A protein surface made of β-strands and loops poses a mixed chemical problem: a binder must cover exposed nonpolar side chains without stranding the charges and backbone groups among them. The target here, a pyridoxamine 5'-phosphate oxidase N-terminal domain-containing protein from Clostridia, presents such a surface to a three-helix minibinder of 78 residues.

Target sequence: MVITQEIKDTIAKAPFVPITTVSAQGEPHMIVVGKVAEIRDEDILGFGIYKMEVTQQNIKANGMMQVVIATMDGGPKGFRLSGKACIEEKLVLFKAEKVEMLL

Starting binder: MEKIKKKLRKLFKENAKYFPFLELFTGPPFSPEEIAEIIANSLIEELEFQEDEEEIKEIPEFAEEIVEFSKEMSKLLQ

Co-folded model of the target and the binder:
């Protein structure tokens, strides 16, 4: 289990969510979204898709993704989640494989 | 629409100094100025995608919230 209750609580309090992917050539790309759309069992987060064209291209190329969750509510907490993502119609589905505490 | 975009770009450009904490989160490939531009562009894409006028009006408020969060986090990380 990578996404603990503490991380779920932090997701609920995070004011925005940076998402980083990498191209097949190793070029990083970051976007910022307003929220995690879904939290599923087995360490899966869902993000709503709007344009996200480079992010989707990078996910299709290698599936690599990082997600940053941070909050000041209840004291500063930050986590970097690393794992793999895929595209399911209207969602980016991200499976967390590793967590780093950032604060 | 163009007014809001200019406001967003100006807001993040003027506050880029508070974004070094995001560099810690995203890793070293982005400068604080680049992070500021990335965030502005991300919100501008959402603005262009959004059709609901109430949701469009909330984007500038969301932008201010990001800046305030970054200022507070910068104080703690000093």
């Amino acid at each position: 289990m990578v996404i603990t209750q503490e991380i779920k609580d932090t997701i609920a309090k995070a004011p925005f969510v940076p998402i980083t992917t990498v191209s097949a050539q190793g070029e990083p790309h970051m976007i910022v979204v307003g929220k995690v759309a879904e939290i599923r069992d087995e360490d899966i987060l869902g993000f709503g898709i709007y344009k996200m064209e480079v992010t989707q291209q990078n996910i299709k190329a290698n599936g690599m993704m990082q997600v940053v969750i941070a909050t000041m509510d209840g004291g500063p907490k930050g986590f970097r989640l690393s794992g793999k993502a895929c595209i399911e119609e209207k969602l980016v589905l991200f499976k967390a494989e590793k967590v780093e505490m950032l604060l | 629409m163009e007014k809001i975009k200019k406001k967003l770009r100006k807001l993040f450009k003027e506050n880029a100094k508070y974004f070094p904490f995001l560099e810690l989160f995203t890793g070293p490939p982005f400068s604080p100025e680049e992070i500021a531009e990335i965030i502005a562009n991300s919100l501008i894409e959402e603005l262009e995608f959004q059709e609901d006028e109430e949701e469009i009006k909330e984007i500038p408020e969301f932008a201010e919230e990001i800046v305030e969060f970054s200022k507070e986090m910068s104080k703690l990380l000093q």

Each round applies one or more swaps to the incumbent, the best design so far. All structures and binding effects are computational estimates that only experiment could confirm. Target residues are always identified as such, and all others belong to the binder.

## Round 1: F69I

Phe69, in helix 3, lies against target Pro15, Phe16, Ala70, Thr71 and Met72. Swapping it for isoleucine is expected to hurt. The variant has no reliable pose, perhaps because a short, branched side chain cannot span the patch that the ring covers.

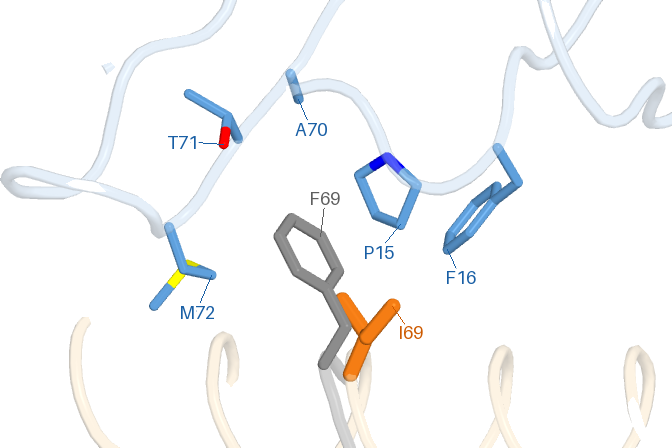
F69I beside target Pro15, Phe16 and Met72, with the old side chain gray, the new one orange and target residues blue. Only one of the repeated predictions is pictured each time, with dashes for its possible hydrogen bonds; the text follows the consensus of the predictions, so the two can differ.

## Round 2: S42T, E45P, M73F

In helix 2, Ser42 hydrogen-bonds to the backbone of target Val32, and Glu45 grazes target Tyr50, Lys51 and Met52. Met73, in helix 3, meets target Met72 and Leu103. The predicted effect of the three swaps is negative. No dependable pose emerges; proline may disrupt helix 2, but its contribution is not isolated.

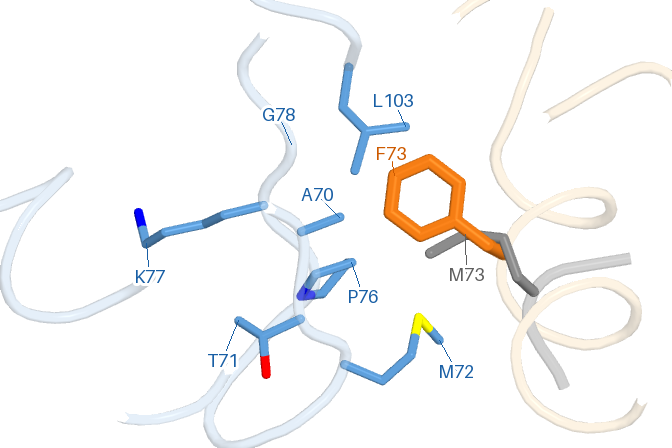
M73F near target Met72, Pro76 and Leu103.

## Round 3: E46D

Glu46, in helix 2, only brushes target Tyr50. Shortening it leaves predicted affinity about the same. Asp46 has no lasting contact, and the binder shifts, gaining helix 1 contacts while losing bonds to target Val32 and Lys51. These changes may offset each other, and the incumbent stays.

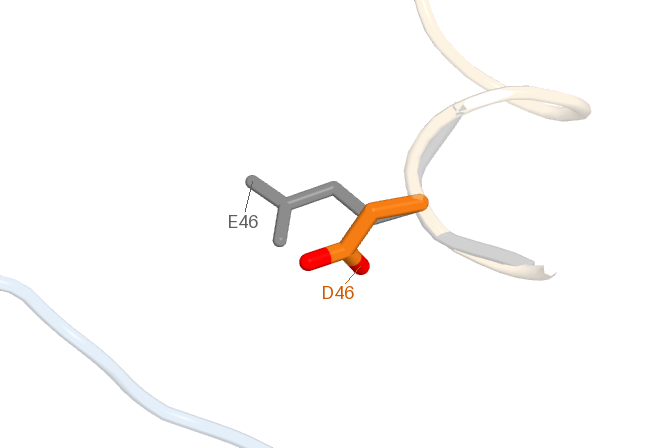
E46D, with the old binder laid onto the new pose and no target residue close enough to draw.

## Round 4: M73I

Met73 rests on target Met72 and Leu103. Isoleucine is expected to make little difference and is not kept. It holds target Met72, which Glu72 now also touches, but loses target Leu103, suggesting that this particular contact is dispensable.

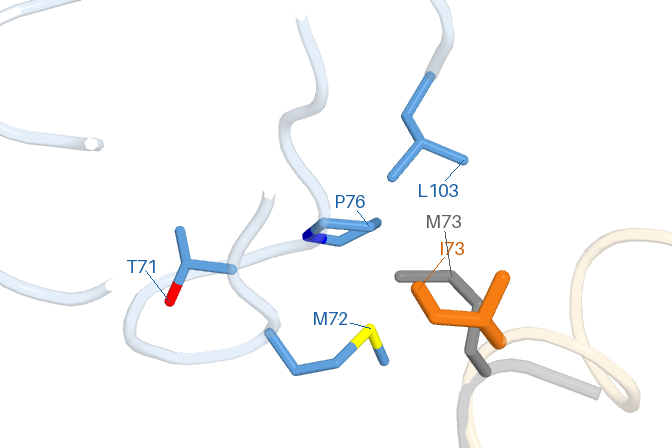
M73I with target Met72, Pro76 and Leu103.

## Round 5: F25L, I39N, F49Y

Phe25, in helix 1, covers target Val68, Leu102 and Leu103 and makes a backbone hydrogen bond to target Arg80. In helix 2, Ile39 skims target Val32 and Phe49 meets target Tyr50. The variant is predicted to bind more weakly. Its placement is uncertain, though a smaller side chain at 25 and added polarity elsewhere could each weaken nonpolar packing.

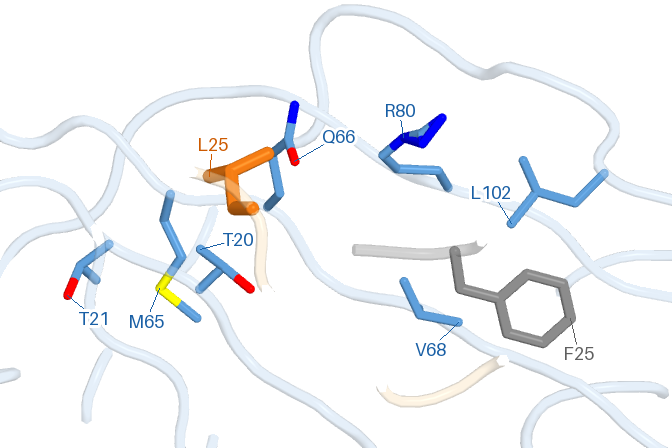
F25L, laid onto the earlier pose, near target Val68, Arg80 and Leu102.

## Round 6: T26M

Thr26, at the end of helix 1, touches target Met30. With methionine, predicted binding is essentially unchanged. The longer chain also reaches target Pro18, Thr20 and Val68, but the cost of ordering it may cancel that gain. Threonine remains.

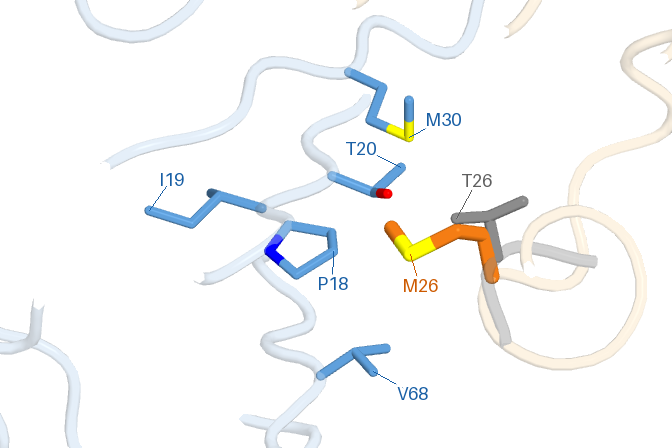
T26M among target Pro18, Thr20, Met30 and Val68.

## Round 7: L24F, F49V, F69S

Leu24, in helix 1, grazes target Arg80, Phe49 meets target Tyr50, and Phe69 covers the patch around target Phe16 and Met72. Together the swaps are expected to reduce affinity sharply. No credible pose results. Losing two interface rings is a plausible cause, consistent with round 1.

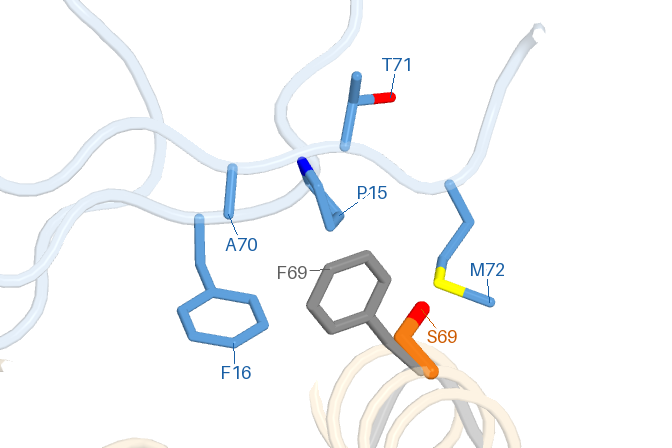
F69S, laid onto the earlier pose, beside target Pro15, Phe16 and Met72.

## Round 8: F30W

Phe30, in the loop after helix 1, sits on target Pro28 and Met30. Tryptophan is expected to enhance affinity greatly, and this variant becomes the incumbent. Trp30 keeps the same partners, so its broader ring probably covers them more fully. Elsewhere, Glu46, Phe49 and Phe62 gain contacts with target Tyr50, Lys51 and Val33, respectively, while Ser42 loses its packing against target Val32 but keeps the hydrogen bond.

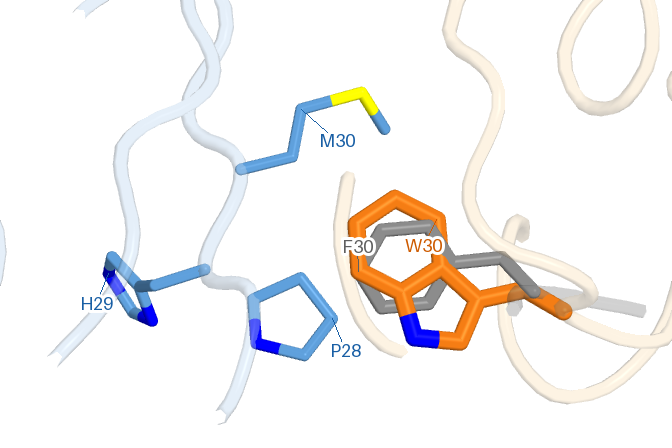
F30W against target Pro28, His29 and Met30.

## Round 9: T26D, P28S, E45V

Thr26 touches target Met30, and the binder's loop residue Pro28 meets target Pro28. Glu45 now lies against target Tyr50 and Lys51 and hydrogen-bonds to the backbone of target Met52. The predicted effect is strongly negative. Without a trustworthy pose the cause is unclear, but aspartate brings charge to a nonpolar patch, and valine cannot make a side-chain hydrogen bond.

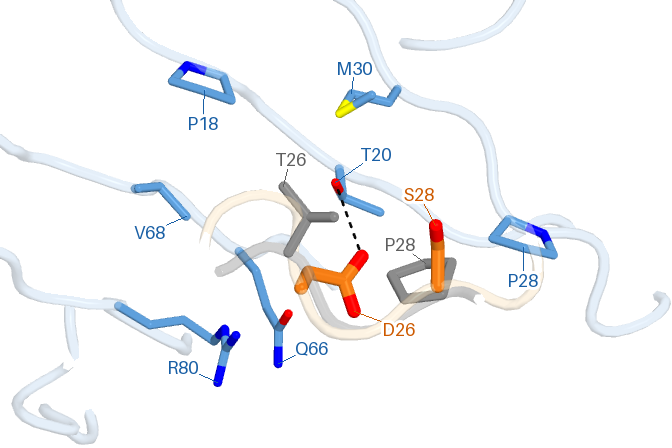
T26D and P28S near target Pro28, Met30 and Val68.

## Round 10: F25W, G27D, E45W

Phe25 covers target Val68, Leu102 and Leu103, Gly27 in the loop brushes target Arg80, and Glu45 bonds to target Met52. These swaps are expected to hurt badly. Trp25 instead meets target Met64 and Gln66, Asp27 finds no stable partner, and Trp45 only skims target Lys51 and Glu53. Tryptophan may be too large for the site that Phe25 occupies, although the other swaps could contribute.

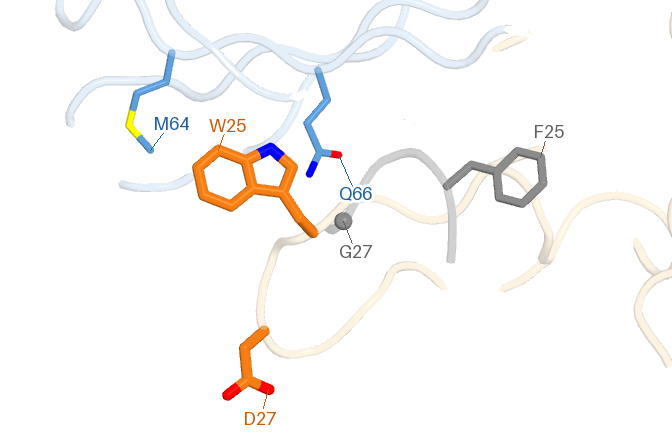
F25W and G27D near target Met64 and Gln66, with the old binder laid onto the new pose.

## Round 11: F49E, F62I, E65S

Phe49 lies on target Tyr50 and Lys51. In helix 3, Phe62 spans target Phe16, Val33 and Gly34, while Glu65 grazes target Pro15. The variant is predicted to bind much more weakly. Glu49 retains only target Lys51 and Ile62 only target Gly34, while Ser65 stays marginal. Lost contact between aromatic rings is a likely explanation.

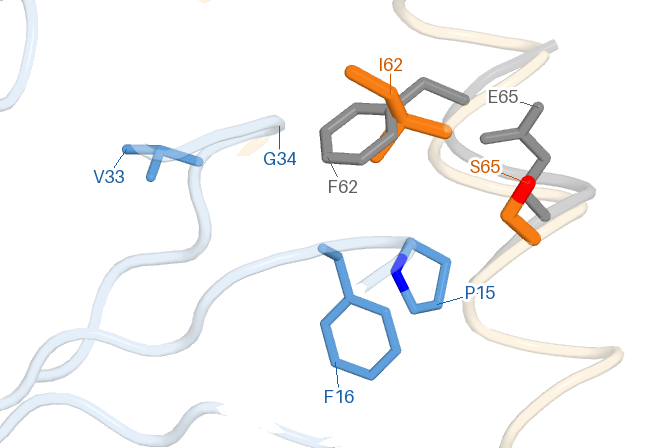
F62I and E65S with target Pro15, Phe16, Val33 and Gly34.

## Round 12: L76F

Leu76, near the end of helix 3, contacts target Met72 and Pro76. Phenylalanine is expected to reduce affinity substantially. The ring keeps both partners, and the only loss is between Glu46 and target Tyr50, so the contacts do not readily explain so large an effect.

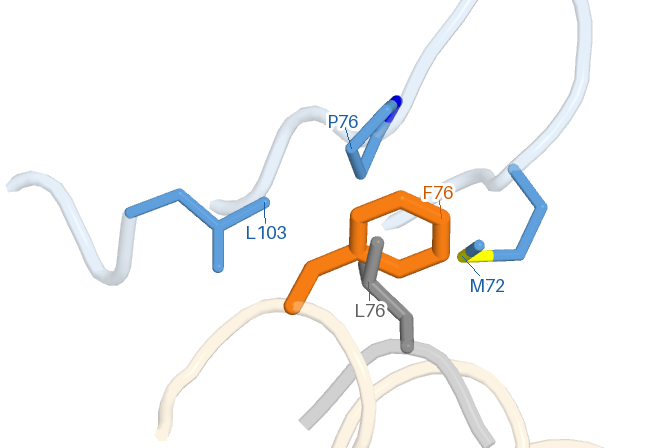
L76F beside target Met72, Pro76 and Leu103.

## Round 13: S42W

Ser42 touches target Ile31 and hydrogen-bonds to the backbone of target Val32. Tryptophan here has a large negative predicted effect. It still bonds to that backbone and reaches target Phe16, Val33 and Gly34, but Phe62 loses target Phe16 and Ile39 loses target Val32. The bulky ring appears to compete with its neighbours for surface they already cover.

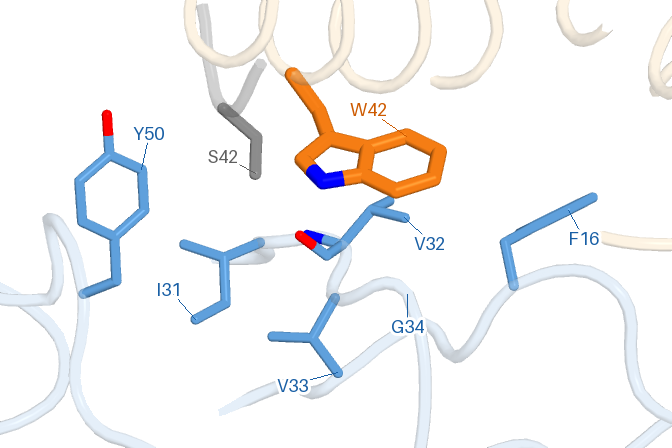
S42W among target Phe16, Val32, Val33 and Gly34.

## Round 14: S31T, E46M, L76F

Ser31, in the loop, has no regular partner; Glu46 meets target Tyr50, and Leu76 meets target Met72 and Pro76. The combination is predicted to bind far more tightly, and all three swaps join Trp30 in the incumbent. Thr31 remains unengaged, Met46 adds target Val33, and Phe76 adds target Leu103, although Leu24 and Thr26 lose contacts. Wider nonpolar coverage may explain the gain. Since L76F alone is expected to hurt, its effect seems to depend on context, and no single swap can take the credit.

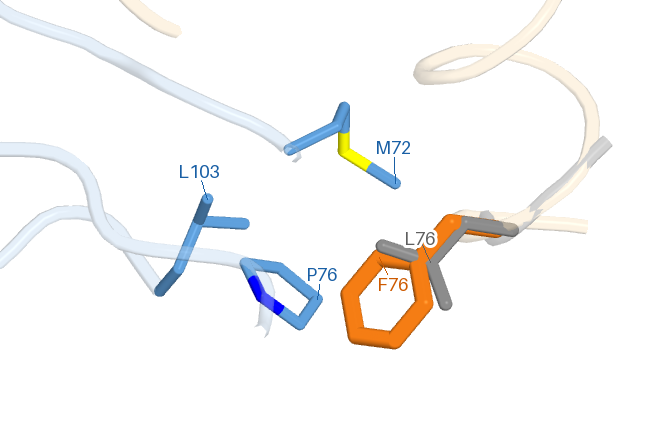
L76F with target Met72, Pro76 and Leu103.

## Round 15: F25R, E45Y, F49V

Phe25 occupies the nonpolar patch around target Val68, Glu45 touches target Lys51, and Phe49 covers target Tyr50 and Lys51. A large loss of affinity is expected. The binder shifts, and Arg25 forms a salt bridge with target Glu100 while approaching the like charge of target Arg80. Tyr45 makes only glancing contact, and Val49 loses target Tyr50. The new ion pair apparently cannot repay the lost packing.

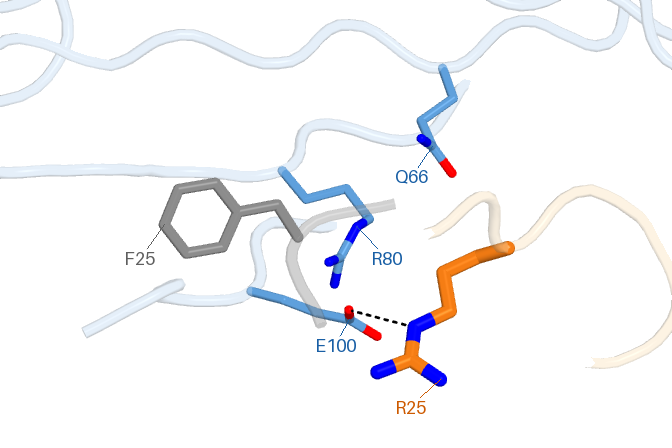
F25R near target Gln66, Arg80 and Glu100, with the old binder laid onto the new pose.

## Round 16: M46N

Met46 bridges target Val33 and Tyr50. Asparagine is expected to hurt. It reaches only target Tyr50, and Phe49 loses target Lys51. This lone swap suggests that a long, nonpolar side chain suits position 46 because it can extend to the target valine.

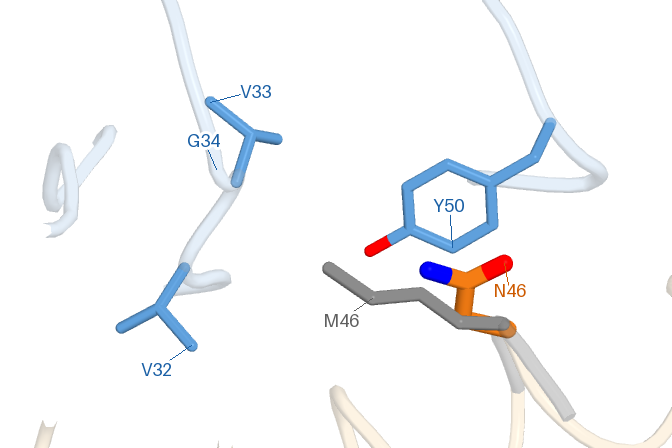
M46N beside target Val33 and Tyr50.

## Round 17: S42V, F62T, L77M

Ser42 bonds to the backbone of target Val32, Phe62 spans target Phe16, Val33 and Gly34, and Leu77 in helix 3 brushes target Leu103. Much weaker binding is predicted. The variant cannot be placed reliably, but removal of the serine hydroxyl and of the aromatic ring are both plausible causes.

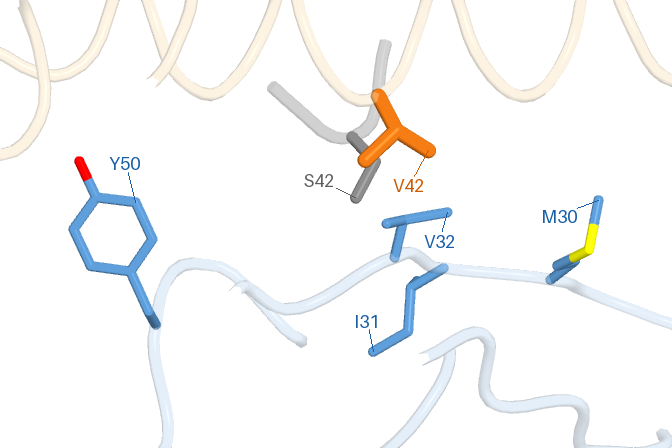
S42V near target Met30, Ile31 and Val32.

## Round 18: E65K

Glu65 lies against target Pro15. Reversing its charge has a roughly neutral predicted effect, so the incumbent stands. Lys65 makes no persistent contact, while Leu22, Leu24 and Glu72 gain some. Position 65 probably contributes little to the interface.

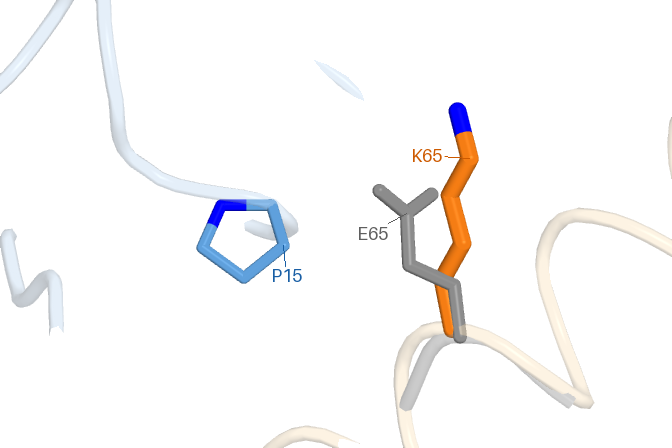
E65K beside target Pro15.

## Round 19: M46E, F49A, F76L

Met46 touches target Val33 and Tyr50, Phe49 covers target Tyr50 and Lys51, and Phe76 meets target Met72, Pro76 and Leu103. The swaps are expected to reduce affinity. Ala49 keeps its partners, but Glu46 loses target Val33 and Leu76 loses target Leu103. This undoes the packing gained in round 14, a likely cause, though the missing ring at 49 may also matter.

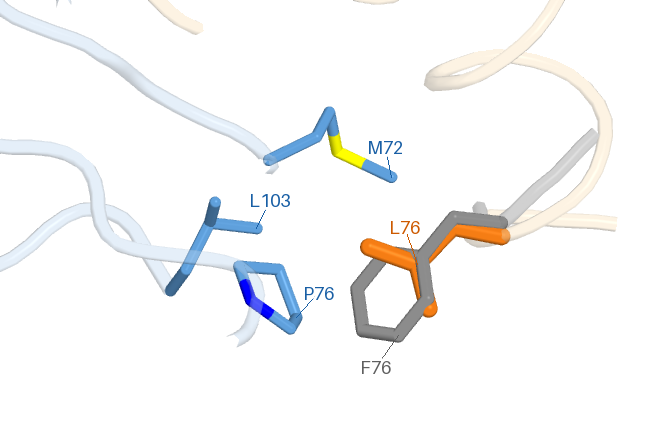
F76L with target Met72, Pro76 and Leu103.

## The resulting design

The best design overall is that of round 14, which carries F30W, S31T, E46M and L76F. Its interface is modelled with confidence, and it is predicted to bind far more tightly than the starting binder.

Final binder: MEKIKKKLRKLFKENAKYFPFLELFTGPPWTPEEIAEIIANSLIEMLEFQEDEEEIKEIPEFAEEIVEFSKEMSKFLQ

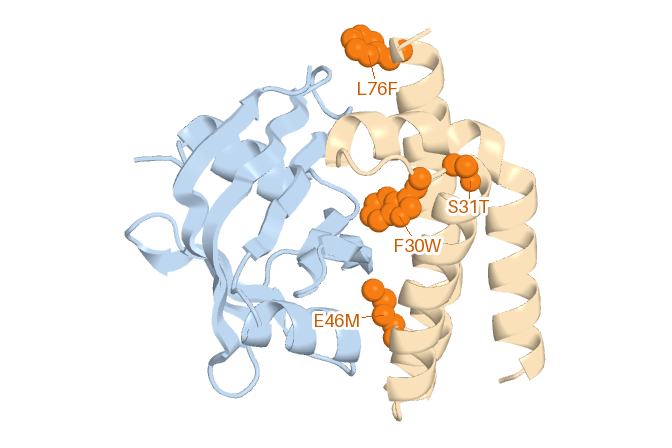
The final complex, with the target pale blue, the binder pale orange and side chains that differ from the start as orange spheres.

The predictions favor broad nonpolar coverage by side chains sized to each patch. The clearest single-swap evidence supports tryptophan at 30, over target Pro28 and Met30; methionine at 46, across target Val33 and Tyr50; and phenylalanine at 69, against target Phe16 and Met72. Phe25, Phe49 and Phe62 also appear to carry the interface, although they are changed only alongside other residues. Phe76 is favored only in the company of Thr31 and Met46. Position 42 seems best kept small and able to hydrogen-bond to the target backbone, whereas position 65 tolerates lysine and position 73 isoleucine.

The same predictions argue against shrinking the interface rings, placing charge at 25 or 26, putting proline into helix 2, or adding bulk that displaces a neighbour's contacts.